# Designing an antibody Fv against an XRE family regulator

The target is an XRE family transcriptional regulator from Bacillales.

Target sequence: MRKIRNNLKSLLESKGWEQKKLSEVTGIREATISDMCRNINKMYSRQVLEKIADALEIDDINKIIEIENG

Starting Fv, numbered sequentially along each chain: VH: EVQLVESGPALVKPTQTLTLTCSFSGFSLTEKGIKVSWIRQPPGKALEWLALIRQFLPKDYITYSSSLKTRLTISKDTSKSQVVLTMTNMDPVDTATYYCARTVRDSGTDSRVTDLWGRGTLVTVSS VL: QPVLTQPPSASGTPGQRVTISCSGSSSNIGRNAVSWYQQVPGTAPKLLIYGNNKRPSGVPDRFSGSKSATSASLAISGLQSEDEADYYCAASEGSSPDATVFGGGTKLTVL

This is the structural model for those sequences.
């Protein structure tokens, strides 16, 4: 069964960003970012995903969320 | 025409605050991926990166040189196509040509590329 | 803050090939792409190479770049008198892509 996984934690690590920095830049609450990094969200706001993509300069949504085969 | 022009004082006394303005045309900080950087070059010496600003809501994204961050402030006025750099507590070792420049992202390597430079402005710090 | 190391000078005769090295570390060149800037004396720097080996429009194909491990190289083939300039390598430092470090510069003399 396919599952959706977000990669925000590893993406921030690879870019050298702290969760607090992403929160300050985007205006997204630190708690929301923490929940995403822990993969506990059941839903992802389009606006939240767009702000994260703009801040981290991501053009491929699969770098943020992807289908996990396994 | 796409260009950046630096303006500010040519002479600053030690301990004073330097304020430099970058006026640019032919592009806007509202364009995706566009950034403005400040770089300086002491006479006969190497280039030194100082700061970078890009527009982002609700706050602008700003990065400073780690060694100079306590002395630097960068801001923008998008409606005037200007970026302003302030550097406090000037010292004779800060004598340099100061450049503003456009910096963009190369998506293939996720690197920062400074593709357009102003002509620079010489700032001398002396009594 | 890490300094990219370049030879302070290089020389060649017209028509020859010259290379300029740039040595860094795992935290800059080893992790991030290299760019090169040309500075003719008395003028502002100009982008010459980006993304390790890409040329912007208007830069002749006799300029080429490469990167291996923590080092980079700029090659100039068919050397011409107008190539006499200072050359700087640059890369992002660490995992923060916006913070840039430059090399010390190489003065190229065309004999």
């Amino acid at each position: 069964m396919r599952k959706i996984r977000n990669n925000l934690k590893s993406l921030l690590e690879s870019k050298g960003w702290e969760q607090k920095k992403l929160s300050e830049v985007t205006g997204i609450r630190e708690a929301t970012i923490s929940d995403m990094c822990r993969n506990i969200n059941k839903m992802y706001s389009r606006q939240v995903l767009e702000k994260i993509a703009d801040a981290l300069e991501i053009d491929d949504i699969n770098k943020i969320i992807e289908i996990e085969n396994g | 025409e796409v260009q950046l022009v630096e303006s500010g004082p040519a002479l600053v006394k030690p301990t004073q605050t330097l304020t430099l303005t970058c006026s640019f045309s032919g592009f806007s900080l509202t364009e995706k991926g566009i950034k403005v950087s400040w770089i300086r070059q002491p006479p006969g010496k190497a280039l030194e990166w100082l700061a970078l600003i890009r527009q982002f809501l609700p706050k602008d994204y700003i990065t400073y040189s780690s060694s100079l961050k306590t002395r630097l402030t960068i801001s923008k006025d998008t409606s005037k196509s200007q970026v302003v750099l302030t550097m406090t507590n000037m010292d004779p070792v800060d004598t340099a040509t100061y450049y503003c420049a456009r910096t963009v992202r190369d998506s293939g390597t996720d690197s920062r590329v400074t593709d357009l430079w102003g002509r620079g402005t010489l700032v001398t710090v002396s009594s | 803050q890490p300094v990219l190391t370049q030879p302070p000078s290089a020389s060649g005769t017209p028509g020859q090939r010259v290379t300029i090295s740039c040595s860094g570390s795992s935290s800059n060149i080893g992790r991030n792409a290299v760019s090169w800037y040309q500075q003719v004396p008395g003028t502002a720097p100009k982008l010459l190479i980006y993304g390790n080996n890409k040329r912007p429009s208007g830069v002749p194909d006799r300029f080429s770049g490469s990167k291996s491990a923590t080092s980079a190289s700029l090659a100039i083939s068919g050397l011409q008198s107008e190539d006499e300039a200072d050359y700087y390598c640059a890369a992002s430092e660490g995992s923060s892509p916006d913070a840039t470090v430059f090399g010390g510069g190489t003065k190229l003399t065309v004999l």

All structures and binding outcomes here are predictions from a modelled interface, not measurements.

## Loops facing target Glu57 and Ser14

Q: The starting design has no reliable pose, so heavy Arg54 in CDR-H2 has no known partner. What does R54Y do?

A: The mutant underperforms in silico, and the start remains the incumbent. Its pose is also uncertain, so no contact explains the result.

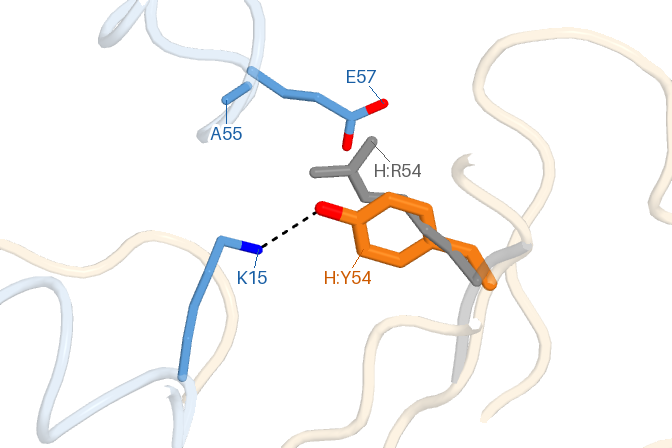
Heavy R54Y near target Lys15, Ala55 and Glu57, with the old binder overlaid on the new pose (old side chain gray, new orange, target blue). Throughout, dashed lines are the polar contacts of just the one model drawn; the text goes by what most predictions agree on, which may be fewer bonds.

Q: Heavy Arg105 in CDR-H3 also lacks a defined partner. How does R105H fare?

A: It is a better predicted binder and becomes the incumbent. A credible pose emerges, with His105 against target Glu57. The compact ring may help the loop settle, though one contact is thin evidence.

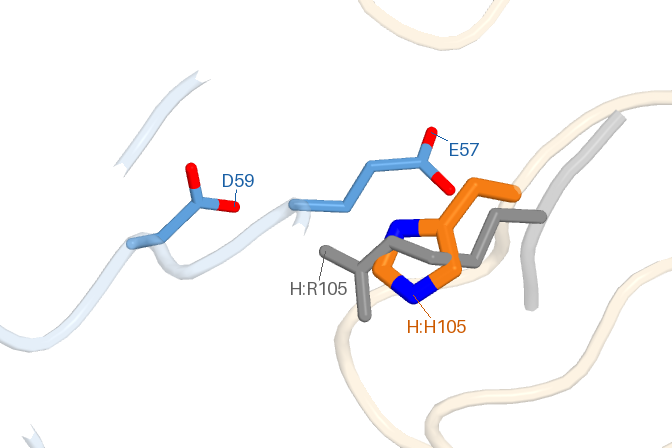
Heavy R105H with target Glu57 and Asp59.

Q: Heavy Arg54 hydrogen-bonds to the backbone of target Asp54 and Ala55 and rests against Glu57. Heavy Phe56 covers target Val25, Thr26, Asp54 and Ala55, while light Arg31 bonds to the target's Ser14 backbone. What follows from heavy R54K and F56Y with light R31K?

A: The modelled interface deteriorates sharply, leaving no dependable pose, and the incumbent stays. Lysine keeps the charge but lacks arginine's broad, hydrogen-bonding head, and tyrosine adds a hydroxyl at a largely nonpolar patch. Any of these mutations could be responsible.

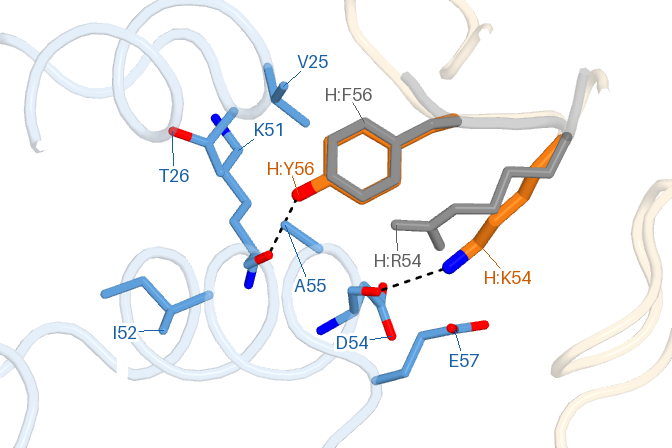
Heavy F56Y and R54K with target Val25, Thr26, Asp54, Ala55 and Glu57.

Q: Light Gly94 in CDR-L3 only grazes target Lys15. What about G94S?

A: Predicted binding is essentially unchanged, so the mutation is dropped. Ser94 sits against target Gly16, but heavy Phe56 loses target Val25, perhaps cancelling the gain.

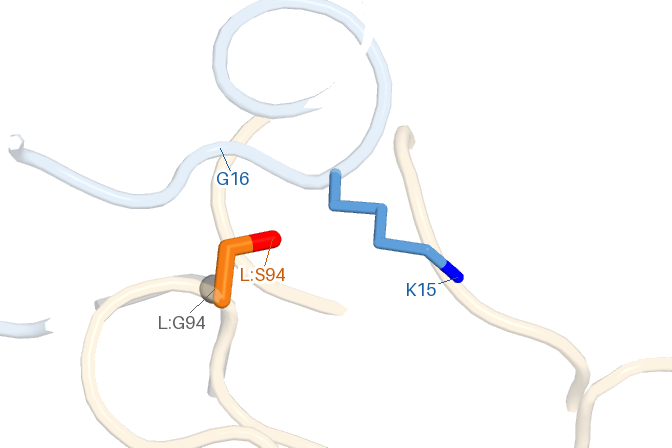
Light G94S with target Lys15 and Gly16, the old binder overlaid on the new pose.

## CDR-H2 and the target's Val25 patch

Q: Heavy Phe56 lies on the patch around target Val25 and Ala55, heavy Leu57 brushes Val25, and light Ser96 has no lasting contact. What happens with heavy F56L and L57V plus light S96Q?

A: The mutant outperforms the incumbent in silico and replaces it. Leu56 keeps target Val25 and Ala55, Val57 skims Val25 and Thr26, and light Gln96 stays free. Heavy Pro58 now meets target Thr26 and Gly27, and heavy Lys59 reaches target Glu24. Smaller hydrophobic side chains may let the loop lie closer, although no mutation is isolated.

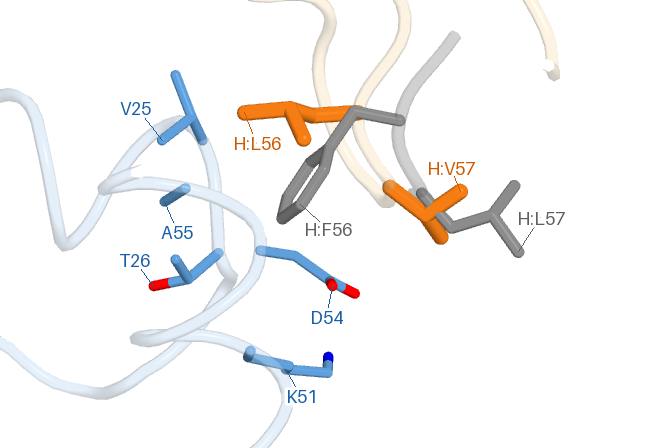
Heavy F56L and L57V with target Val25, Thr26, Asp54 and Ala55.

Q: Heavy Val57 skims target Val25 and Thr26, light Arg31 bonds to the target's Ser14 backbone, and light Ser95 grazes target Gly16. How do heavy V57Y and light R31N and S95N compare?

A: The modelled interaction holds level, and none is kept. Tyr57 and Asn95 make the same glancing contacts, while Asn31 loses the hydrogen bond, which therefore seems dispensable.

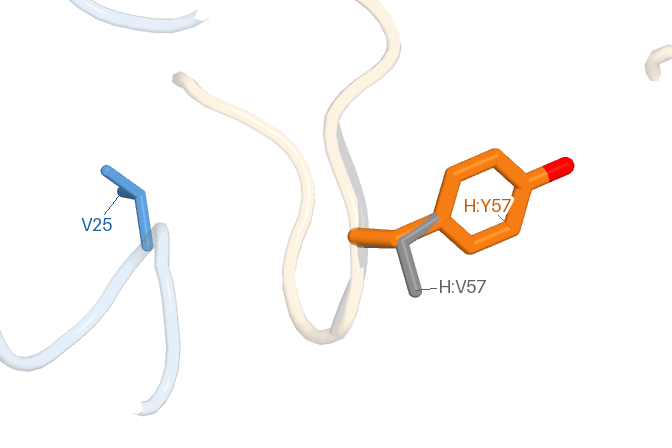
Heavy V57Y beside target Val25.

Q: Heavy Pro58 nestles against target Thr26 and Gly27. What is the effect of P58R?

A: It is predicted to impair binding and is discarded. Arg58 keeps both partners and adds a backbone-to-backbone hydrogen bond with target Val25, while heavy Val57 presses on target Thr26. The contacts do not explain the decline; proline's rigidity may hold the loop in a useful shape.

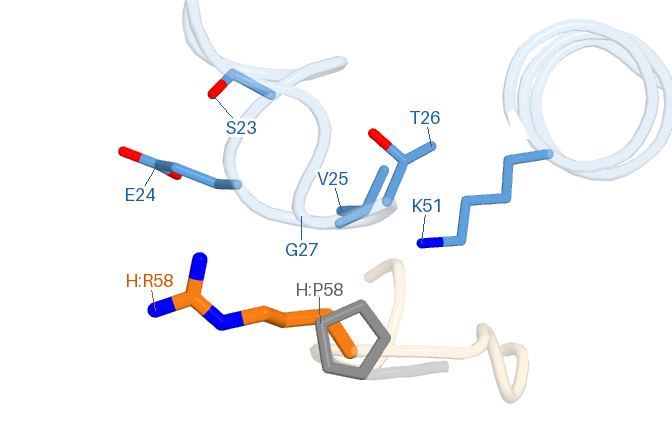
Heavy P58R with target Val25, Thr26 and Gly27.

Q: Heavy Lys59 lies against target Glu24. Where does K59S lead?

A: Predicted binding stays about the same, and Lys59 remains. Serine also touches Glu24, suggesting that positive charge adds little at this stage.

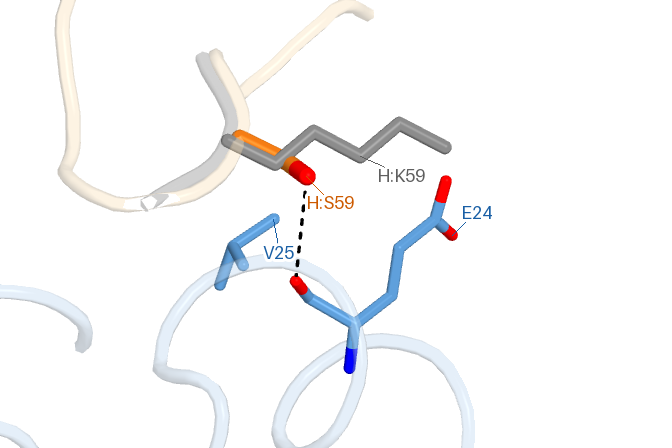
Heavy K59S with target Glu24 and Val25.

## CDR-H3 and the surrounding loops

Q: Heavy His105 rests on target Glu57. What does the reversal H105R do?

A: It matches the incumbent in silico, and His105 stays. Arg105 keeps the packing and bonds to the Glu57 backbone, while light Asp98 no longer crowds that like charge. Histidine's earlier advantage apparently depended on the rest of the binder.

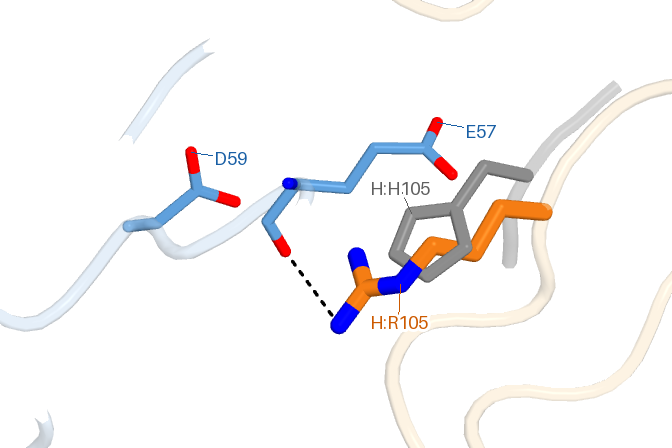
Heavy H105R with target Glu57 and Asp59.

Q: Heavy Leu56 covers target Val25 and Ala55, heavy His105 meets target Glu57, and light Arg31 bonds to target Ser14. What comes of heavy L56Q and H105Q with light R31Y?

A: This is a far poorer predicted binder, with no trustworthy pose, and it is set aside. Polar glutamine on the nonpolar Val25 patch is a plausible cause, but the other mutations may contribute.

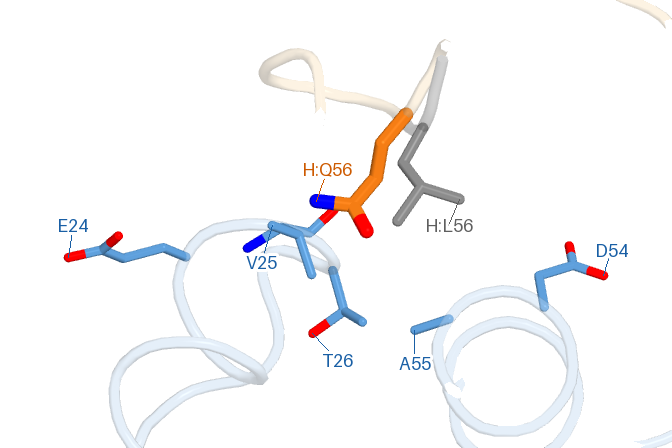
Heavy L56Q near target Val25 and Ala55, with the mutant overlaid on the earlier pose.

Q: In the heavy chain, Gly33 grazes target Glu57, Leu56 sits on the Val25 patch, and Asp110 and Arg112 form salt bridges with target Lys15 and Glu57, respectively. How do G33E, L56F, D110H and R112H fare together?

A: The modelled interaction gets much weaker, so the incumbent stands. Phe56 regains its earlier contacts, but Glu33 finds no partner, His110 only brushes target Lys63, and His112 offers Glu57 just a hydrogen bond. Salt bridges from heavy Lys32 to target Asp59 and heavy Arg54 to target Glu57 also vanish. Lost charge pairing, with a new acid near an acidic surface, is the likely cause.

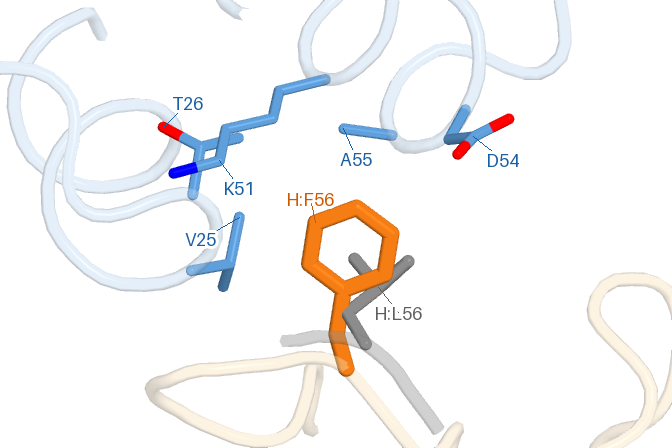
Heavy L56F with target Val25, Thr26, Asp54 and Ala55.

Q: Light Ser95 just reaches target Gly16. What about S95F?

A: Predicted binding hardly moves, and serine is retained. The ring skims the target from Glu13 to Trp17, apparently without finding a pocket.

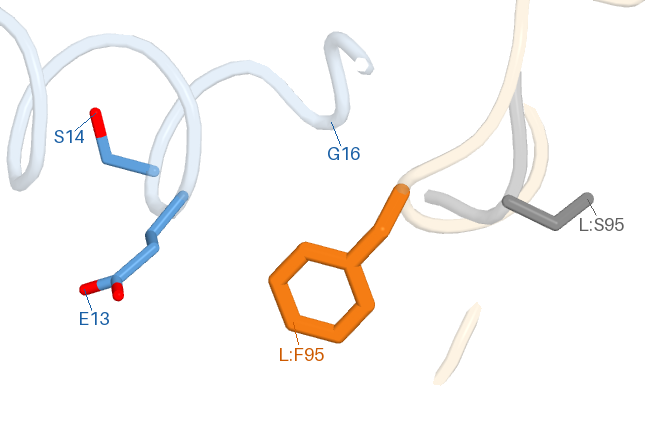
Light S95F with target Glu13, Ser14 and Gly16.

Q: Heavy Gly33 grazes target Glu57, and heavy Lys35 and Arg54 form salt bridges with it. Arg54 also bonds to the target backbone, and heavy Leu56 covers the Val25 patch. What do heavy G33S, K35R, R54S and L56H do?

A: The mutant underperforms badly in silico, loses its defined pose and is rejected. Serine probably cannot replace arginine's reach and charge, and histidine is more polar than leucine, but their effects cannot be separated from the others.

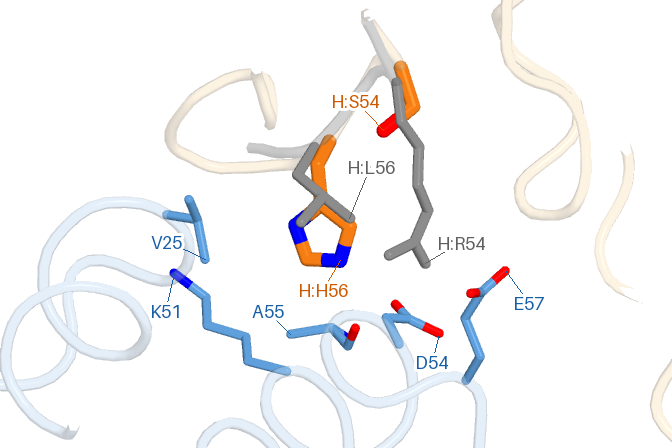
Heavy L56H and R54S near target Val25, Asp54, Ala55 and Glu57, with the mutant overlaid on the earlier pose.

## Around target Trp17, Lys21 and Glu57

Q: Heavy Arg112 pairs with target Glu57, light Pro97 brushes target Lys15, and light Ser92 and Gly94 have no stable partners. What results from heavy R112K with light S92L, G94S and P97A?

A: The modelled interface improves, giving a new incumbent. Lys112 keeps the salt bridge, and Leu92 stays free. Ser94 hydrogen-bonds to the backbone of target Ser14 and Gly16, and Ala97 lies against target Trp17. Heavy Asp110 switches from target Lys15 to Lys63, while heavy Arg54 loses its salt bridge and light Arg31 its hydrogen bond. Since G94S alone was neutral earlier, removing proline may be what lets CDR-L3 fit more closely.

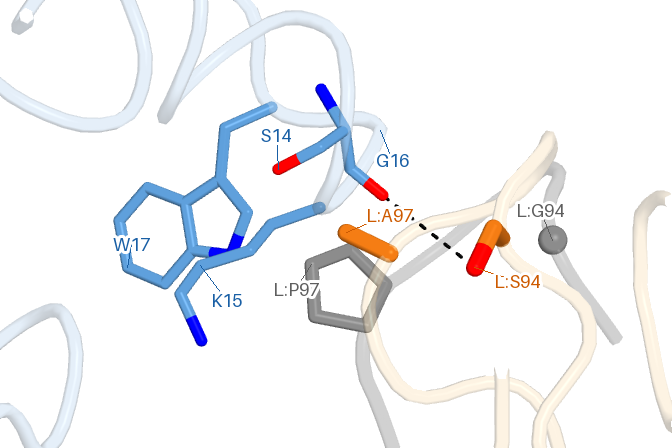
Light P97A and G94S with target Ser14, Lys15, Gly16 and Trp17.

Q: Heavy Tyr61 in CDR-H2 leans on target Trp17, Lys21 and Val25. How does Y61S compare?

A: It is predicted to improve binding and is carried forward. Ser61 and heavy framework Thr63 hydrogen-bond to target Lys21. Light Ala97 also touches Lys21 and gains a backbone bond with target Gly16. The bulky ring may have kept these polar partners apart.

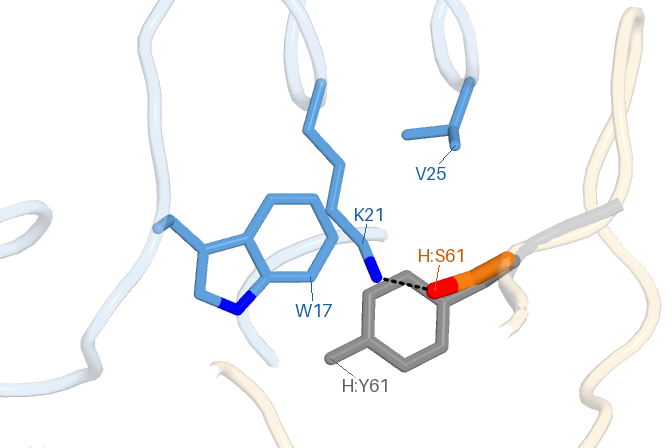
Heavy Y61S with target Trp17, Lys21 and Val25.

Q: Heavy Lys35 in CDR-H1 forms a salt bridge with target Glu57, while heavy Thr30 and light Asn32 make no lasting contact. What happens with heavy T30S and K35A plus light N32Q?

A: The modelled interaction gets stronger, and the mutations are kept. Ser30 and Ala35 have no steady partner, and Gln32 grazes target Ser14. Heavy Arg54 regains its bridge to Glu57, heavy Leu56 reaches target Asp54, and the heavy Val57 backbone bonds to target Lys51, though light Ala97 leaves target Lys21. Lys35 may have competed with Arg54, but K35A is not tested alone.

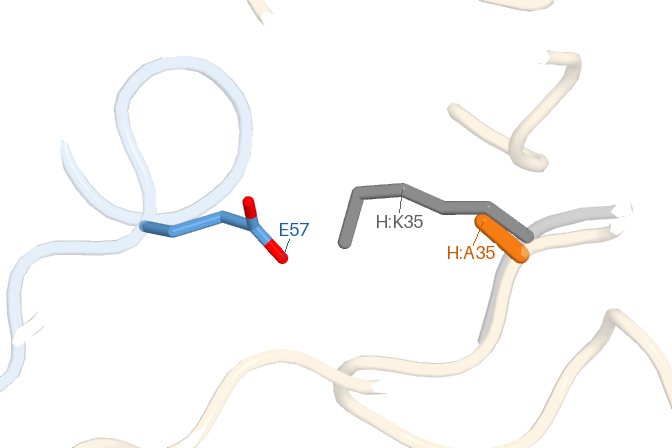
Heavy K35A beside target Glu57.

## What the target wants

This last incumbent is the best design overall, a far better predicted binder than the start, with a confidently modelled interface.

Final sequence: VH: EVQLVESGPALVKPTQTLTLTCSFSGFSLSEKGIAVSWIRQPPGKALEWLALIRQLVPKDSITYSSSLKTRLTISKDTSKSQVVLTMTNMDPVDTATYYCARTVHDSGTDSKVTDLWGRGTLVTVSS VL: QPVLTQPPSASGTPGQRVTISCSGSSSNIGRQAVSWYQQVPGTAPKLLIYGNNKRPSGVPDRFSGSKSATSASLAISGLQSEDEADYYCAALESSQADATVFGGGTKLTVL

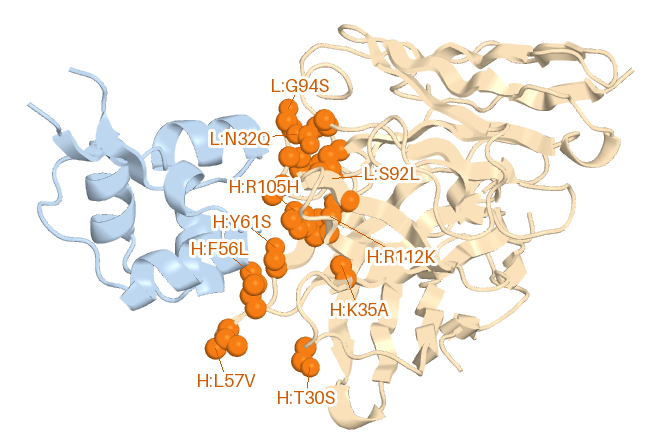
The final complex, with the target pale blue, the binder pale orange and side chains that differ from the start as orange spheres.

The predictions favor well-placed positive charges at the target's acidic loop: heavy Arg54 and Lys112 for Glu57, and heavy Lys32 for Asp59. Arg54 also holds the backbone of target Asp54 and Ala55, and every mutant replacing it underperforms. Heavy 105 accepts histidine or arginine, and heavy Asp110 pairs with target Lys15.

The target's Val25 and Ala55 patch suits a hydrophobic residue such as leucine at heavy 56, with Pro58 beside target Thr26 and Gly27. Small residues fit elsewhere: heavy Ser61 joins Thr63 at target Lys21, and light Ser94 and Ala97 follow the target's Gly16 and Trp17 loop.

The predictions argue against replacing heavy Pro58 with arginine or keeping tyrosine at heavy 61. Combined mutations also caution against polar residues at heavy 56 and against removing several salt bridges together. Extra contacts alone do not ensure better predicted binding.